Scientist: The target is a type III secretion protein from Pseudomonas, with this sequence: MSTNALERRLDNNYDRASRNYEYASEAAADDPSVENMQAIFEETMNTTSANFALTQALSAKHGMTKSVLDGFQ

The starting design is a 79-residue minibinder: SDAVEEAMARLVERAVRNFSRQFPALIKTLPKEMLRIIEEQIKKLEEDDDEDSPEKRLKIALLESMKSVVEEQLKKQNQ

Co-folded model of the target and the binder:
């Protein structure tokens, strides 16, 4: 799988997690129940995990670029 | 690696700041319920038969940090 395909998949996953977080936030604001508070924590974890995966994919791509440039020295 | 751990720390810090800013009324109104739920979530992750992965560590660190925010609010309410 190419790095561009991986980044696109991770972006789509982050977008989905972000939408789920927004729904959970609105639900908890309307009804601060145990279930809705649990959803807030779960979706916070999901968005943070998705963000972490993107950060690692971008760091891996950046590291490859840096290695090529360092090799010219 | 130190770079991975630093990235995790920065993401946790940002997420917890957003949590504090997004739900101040909820944290002020129901801090004891939030603590109970957070502690239950941590226990579930620790009791799960999953391997010790960076994702699992990230989730626990996030929950621990949110727990700290709620505990500080509860302390202020008791003053």
């Amino acid at each position: 799988m190419s790095t561009n395909a991986l980044e696109r998949r991770l972006d789509n996953n982050y977008d989905r997690a972000s939408r789920n977080y927004e729904y959970a936030s609105e639900a908890a604001a309307d009804d601060p129940s145990v279930e809705n508070m649990q959803a807030i924590f779960e979706e916070t974890m999901n968005t943070t995990s998705a963000n972490f995966a993107l950060t690692q994919a971008l760091s891996a791509k950046h590291g490859m670029t840096k290695s090529v440039l360092d090799g010219f020295q | 690696s130190d770079a991975v751990e630093e990235a995790m720390a920065r993401l946790v810090e940002r997420a917890v700041r957003n949590f504090s800013r997004q739900f101040p009324a909820l944290i002020k109104t129901l801090p004891k319920e939030m603590l109970r739920i957070i502690e239950e979530q941590i226990k579930k992750l620790e009791e799960d038969d999953d391997e010790d992965s960076p994702e699992k560590r990230l989730k626990i660190a996030l929950l621990e940090s949110m727990k700290s925010v709620v505990e500080e609010q509860l302390k202020k309410q008791n003053q």

How does it sit on the target?

Colleague: Its four helices cover a largely hydrophobic stripe. At one end, binder Val4, Met8, Leu11, Pro54 and Leu58 surround target Phe52. In the middle, binder Phe19 and helices 3 and 4 meet target Phe41, with helix 4 also covering target Met45. At the other end, binder Leu26 and Leu30 rest on target Pro32 and Met37. All structures and binding outcomes here are computed, not measured.

Scientist: Binder Met8, in helix 1, lies against target Phe52. Is M8L a favourable substitution?

Colleague: No, it is predicted to be unfavourable. Leu8 still meets Phe52, but binder Leu58 loses that ring and binder Leu62 loses target Thr44. The branched side chain may fit less easily than flexible methionine, disturbing helix 4.

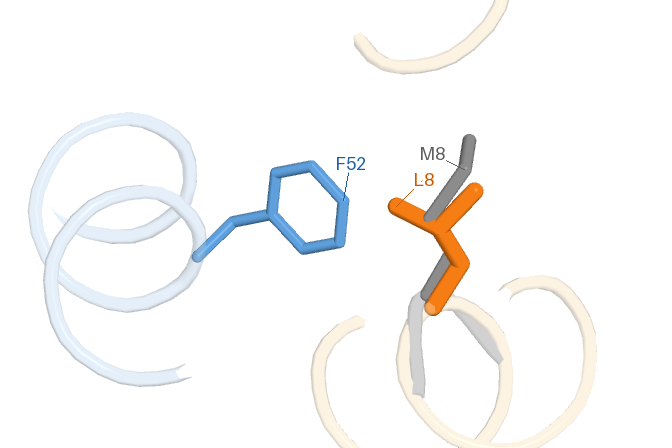
M8L beside target Phe52, with the old side chain in gray, the new one in orange and target residues in blue. Throughout, dashed lines are the polar contacts of just the one model drawn; some don't hold up in repeat predictions, and the text doesn't count them.

Scientist: Binder Val4, also in helix 1, touches the same ring. With V4A, is binding tightened or loosened?

Colleague: Tightened, by the look of the prediction, so this mutant becomes the current lead. Ala4 only grazes target Phe52 and Gln56, while binder Leu58 gains target Ser49 and binder Phe23 loses target Tyr21. A smaller side chain may let the neighbouring helix settle closer to the target.

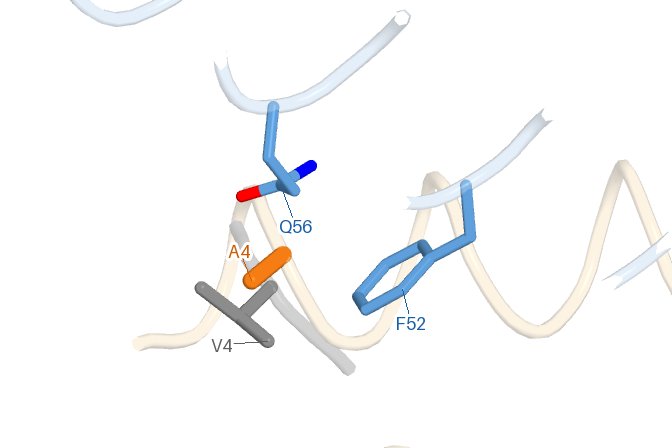
V4A with target Phe52 and Gln56.

Scientist: Binder Gln22, in helix 1, rests on target Tyr21 and hydrogen-bonds to it. Does Q22L bind more strongly or more poorly than the current lead?

Colleague: More poorly, as modelled. Leu22 still touches the tyrosine but cannot form the hydrogen bond, which suggests that hydrophobic contact alone is a poor replacement.

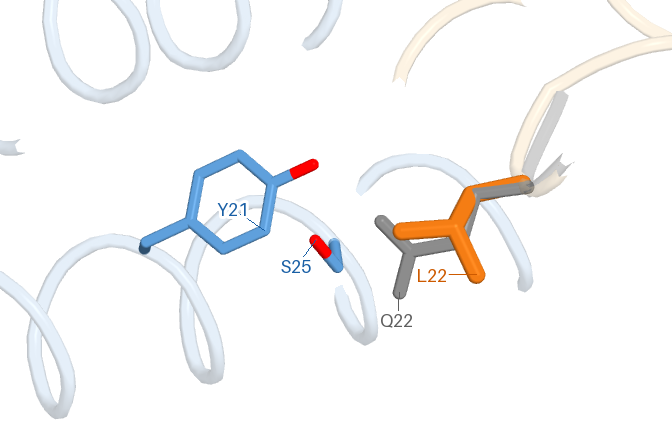
Q22L with target Tyr21 and Ser25.

Scientist: Binder Leu63, in helix 4, contacts target Met45. What might be expected of L63V?

Colleague: Much poorer binding is expected. The mutant has no reliable placement on the target, so its contacts cannot be read. Valine is shorter and less suited to a helix, and either property might undermine the packing.

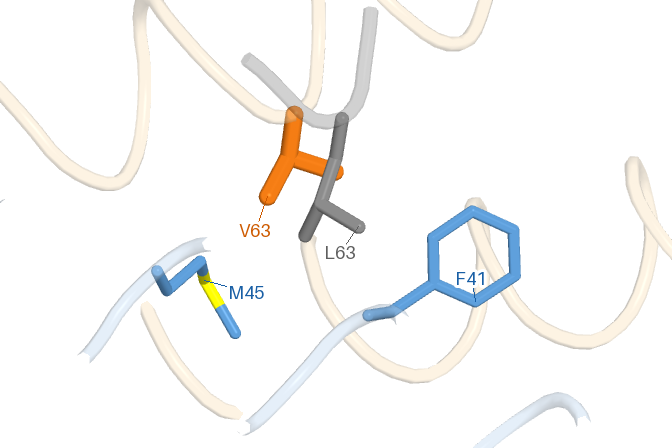
L63V with target Phe41 and Met45.

Scientist: Binder Lys59, one turn earlier, also lies against target Met45. Would K59L be favourable?

Colleague: No, it is predicted to be strongly unfavourable, again without a dependable bound structure. Lysine can pack with its carbon chain while keeping its charge in water, a combination this position may need.

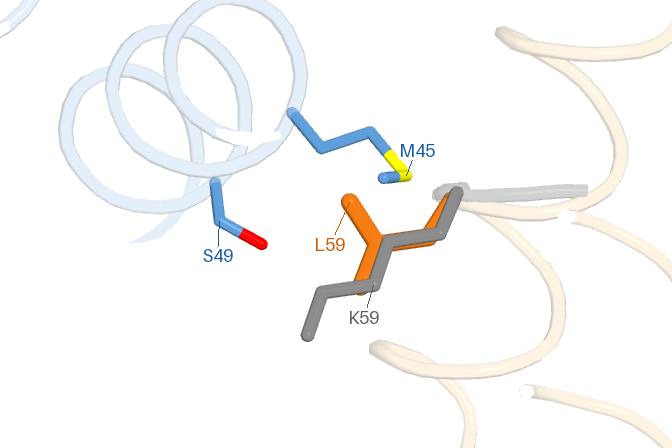
K59L, with the mutant laid onto the earlier design's pose, beside target Met45 and Ser49.

Scientist: Binder Asn18, in helix 1, has no consistent target contact in the current lead. Does N18V tighten or loosen binding?

Colleague: It loosens it greatly in the prediction. Val18 just brushes target Tyr21, and binder Gln22 stops packing against that ring. A side chain branched so near the backbone may upset the polar arrangement around the tyrosine.

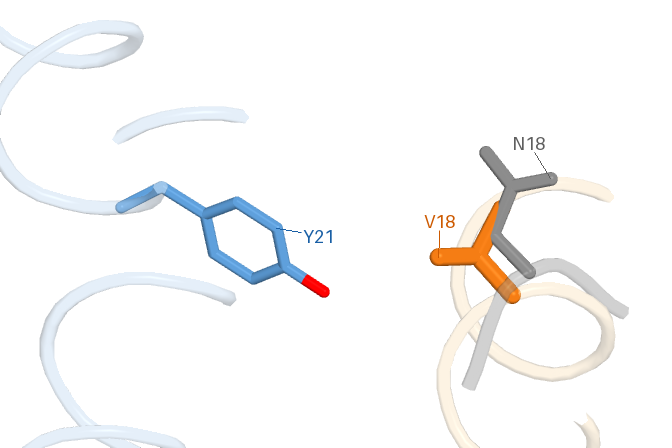
N18V with target Tyr21.

Scientist: Binder Phe19, in helix 1, meets target Phe41. Is the F19W mutant stronger or weaker than the current lead?

Colleague: Its computed binding is weaker. Trp19 keeps the Phe41 contact, but binder Leu62 loses target Thr44. The larger ring probably crowds the centre of the interface.

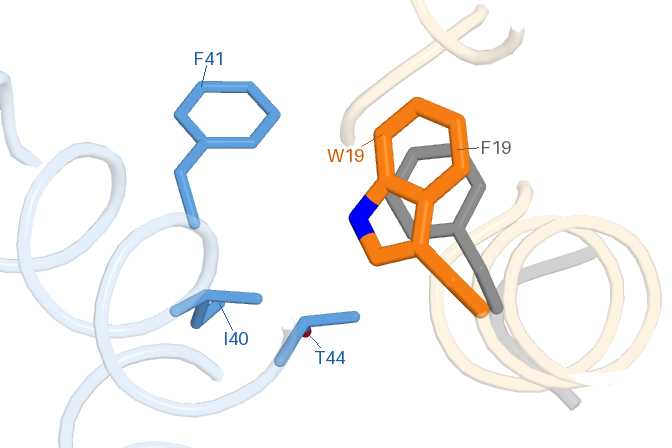
F19W with target Ile40, Phe41 and Thr44.

Scientist: Binder Leu30, in the loop between helices 2 and 3, touches target Pro32 and Met37. How might L30V fare?

Colleague: Binding is expected to be similar, so the current lead stays. Val30 keeps Met37 but no longer reaches Pro32, which suggests that this particular proline contact is dispensable.

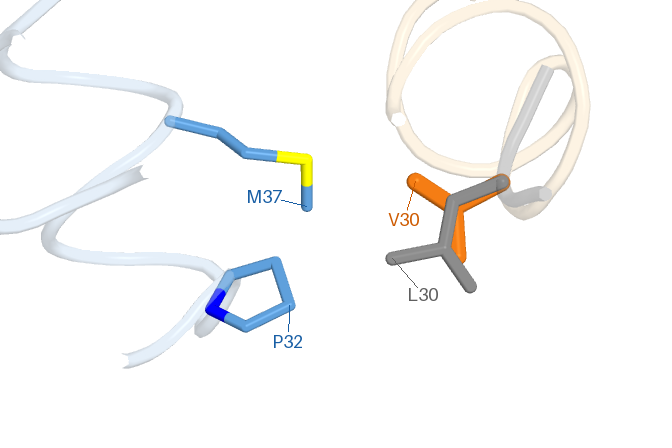
L30V with target Pro32 and Met37.

Scientist: In the current lead, binder Pro54, in helix 4, only skims target Phe52. Is P54W a favourable change?

Colleague: It is predicted to be neutral, and is not kept. Trp54 lies against target Phe52, Gly71 and Phe72, and binder Phe23 regains target Tyr21. The added contacts bring no evident benefit, perhaps because the end of the target chain is mobile.

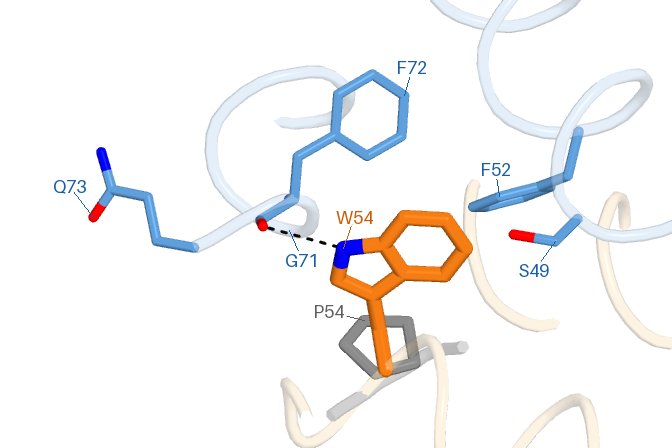
P54W with target Ser49, Phe52, Gly71, Phe72 and Gln73.

Scientist: Back in the loop, binder Leu30 still rests on target Pro32 and Met37. With L30K, is binding tightened or loosened?

Colleague: Tightened, according to the prediction, and the current lead now carries V4A and L30K. Lys30 touches the same two residues, so those contacts don't explain the gain. Its carbon chain may supply the packing while its charged tip suits an exposed edge better than leucine or valine does.

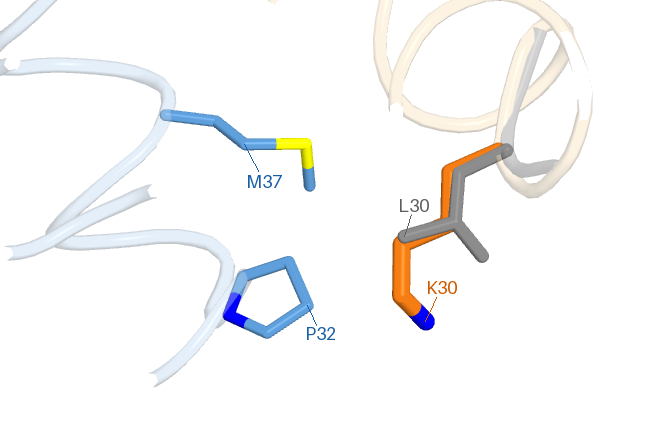
L30K with target Pro32 and Met37.

Scientist: On this background, binder Phe19 still meets target Phe41. How does F19W compare with the current lead here?

Colleague: It is modelled to bind more poorly. Trp19 keeps Phe41, binder Ala15 gains target Thr48, binder Met34 gains target Met37, and binder Lys30 hydrogen-bonds to the backbone of target Pro32. Yet binder Leu62 again loses target Thr44, consistent with central crowding that outweighs those additions.

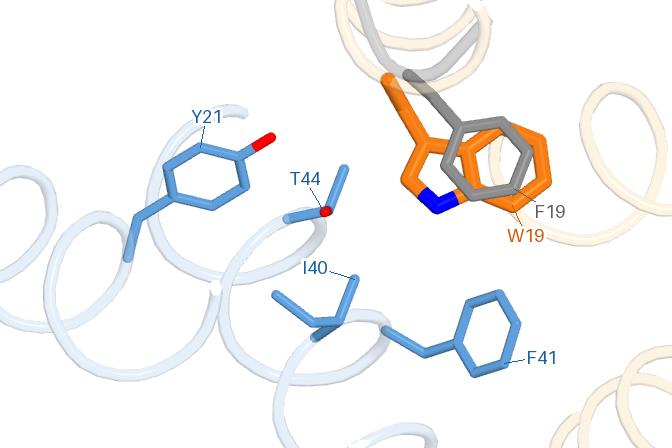
F19W with target Tyr21, Ile40, Phe41 and Thr44.

Scientist: Binder Pro24, at the start of helix 2, makes no lasting target contact. What should we expect from P24A?

Colleague: Far poorer binding is expected. Ala24 makes no lasting contact either, and distant binder Glu55 loses its packing against target Ser49. Proline restricts the backbone, so it may set the turn that positions the helices.

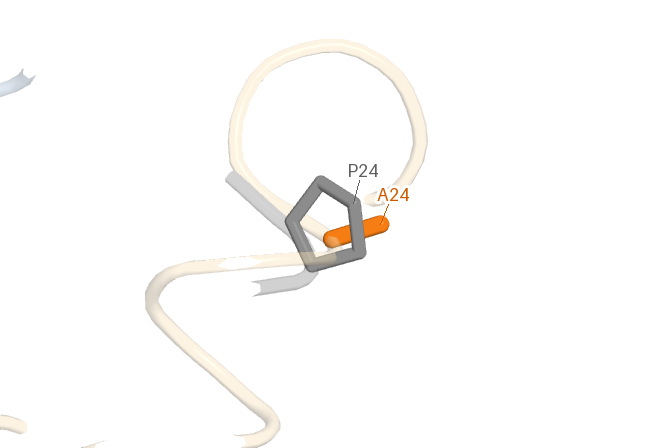
P24A, with no target residue close enough to be drawn.

Scientist: Binder Glu13, in helix 1, also lacks a regular partner on the target. Is E13A favourable?

Colleague: No, the prediction is unfavourable. Ala13 likewise has no partner, while binder Glu55 loses its hydrogen bond to target Ser49. The effect appears indirect, and the contacts don't show how it arises.

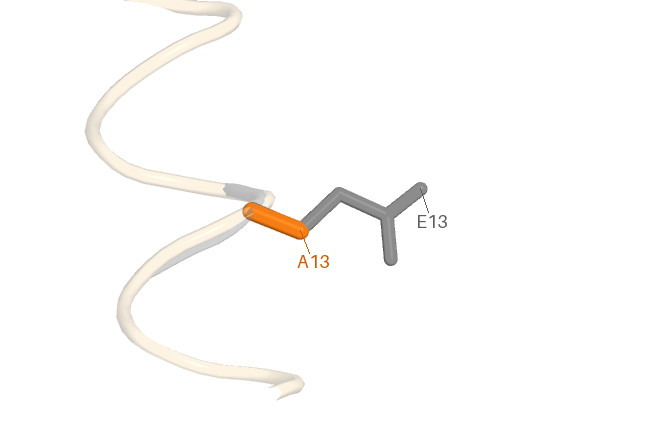
E13A, with no target residue near enough to show.

Scientist: Binder Lys59, in helix 4, still contacts target Met45. With L30K present, does K59L tighten or loosen binding?

Colleague: It loosens it, as computed. This time there is a bound structure to read: Leu59 and binder Gln41 both touch target Met45, but binder Ile37 loses target Val34 and binder Leu58 loses target Ser49. Both K59L mutants suggest that a more hydrophobic side chain is no substitute for lysine here.

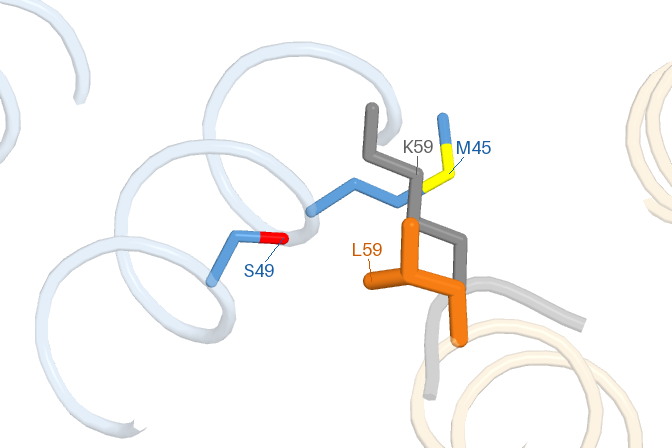
K59L with target Met45 and Ser49.

Scientist: Binder Ile38, in helix 3, sits against target Phe41. Does I38V bind better or worse than the current lead?

Colleague: Worse, in the prediction. Val38 still touches Phe41, binder Leu63 now joins it, and binder Phe19 reaches target Ile40. Removing one carbon may leave a gap that the neighbours fill imperfectly.

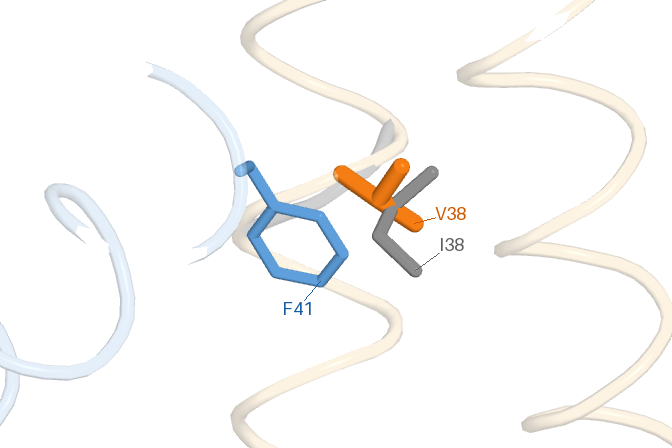
I38V with target Phe41.

Scientist: Binder Glu55, in helix 4, lies against target Ser49 and hydrogen-bonds to it. Might E55T change binding?

Colleague: No, predicted binding is similar, and the substitution is not kept. Thr55 loses the hydrogen bond and hardly reaches the serine. If that bond is exposed, water may replace it at little cost.

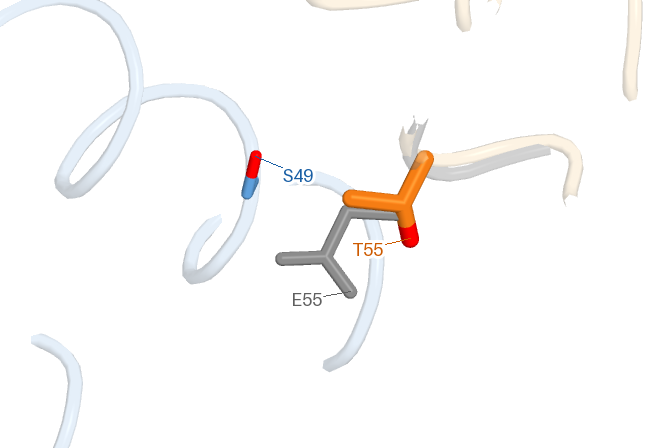
E55T with target Ser49.

Scientist: Binder Arg36, in helix 3, makes a glancing contact with target Val34. Is R36A favourable?

Colleague: It is predicted to be neither favourable nor harmful, so the current lead stays. Ala36 has no persistent target contact, which suggests that the arginine's light touch contributes little.

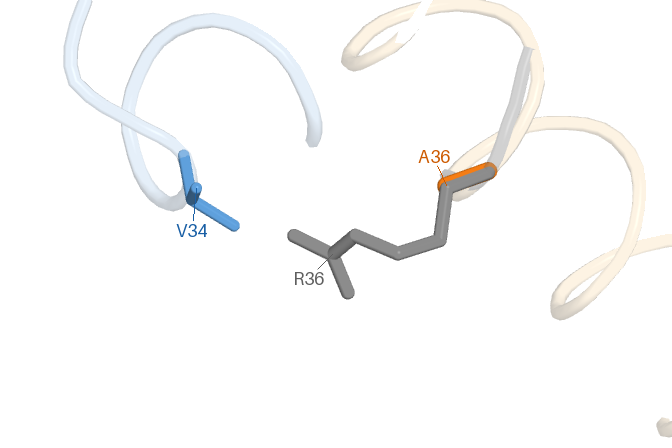
R36A with target Val34.

Scientist: Which design is best overall?

Colleague: The one carrying V4A and L30K, which is predicted to bind far better than the start, with a confidently modelled interface. Its sequence is: SDAAEEAMARLVERAVRNFSRQFPALIKTKPKEMLRIIEEQIKKLEEDDDEDSPEKRLKIALLESMKSVVEEQLKKQNQ

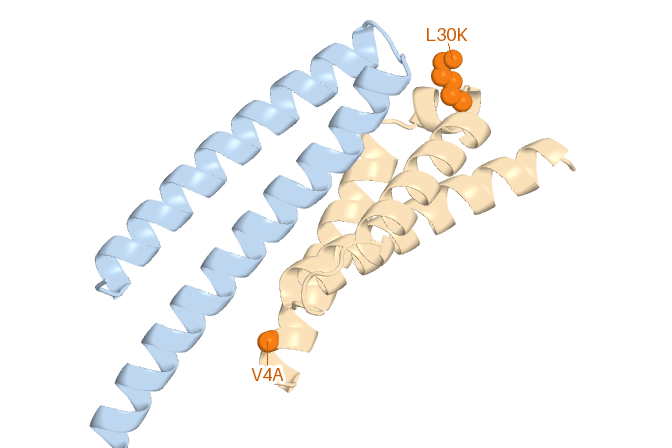
The final complex, with the target in pale blue, the binder in pale orange and the side chains changed by V4A and L30K as orange spheres.

Scientist: What does this target want from a binder?

Colleague: The predictions favour closely fitted hydrophobic side chains along the stripe. Binder Phe19, Met34, Ile37, Ile38 and Met66 enclose target Phe41. Binder Leu62, Leu63 and the carbon chain of Lys59 cover target Met45, and binder Met8, Leu11, Pro54 and Leu58 hold target Phe52. Binder Phe23 spans target Tyr21, Ser25 and Ile40, while binder Leu26 covers target Pro32 and Met37.

At the edges, they favour a small alanine at binder position 4 and lysines at 30 and 59. They also favour the amides of binder Asn18 and Gln22, both of which hydrogen-bond to target Tyr21 in the final model. Binder Pro24 and Glu13 are worth keeping despite lacking steady target contacts, whereas binder positions 36, 54 and 55 each tolerate the one substitution tried.

In the binder, the predictions argue against enlarging Phe19 to tryptophan, shortening Ile38 or Leu63 to valine, swapping Met8 for leucine, or putting branched hydrophobic residues at 18, 22 or 59. Added contacts alone do not ensure better predicted binding, and the fit of the existing core appears to matter more.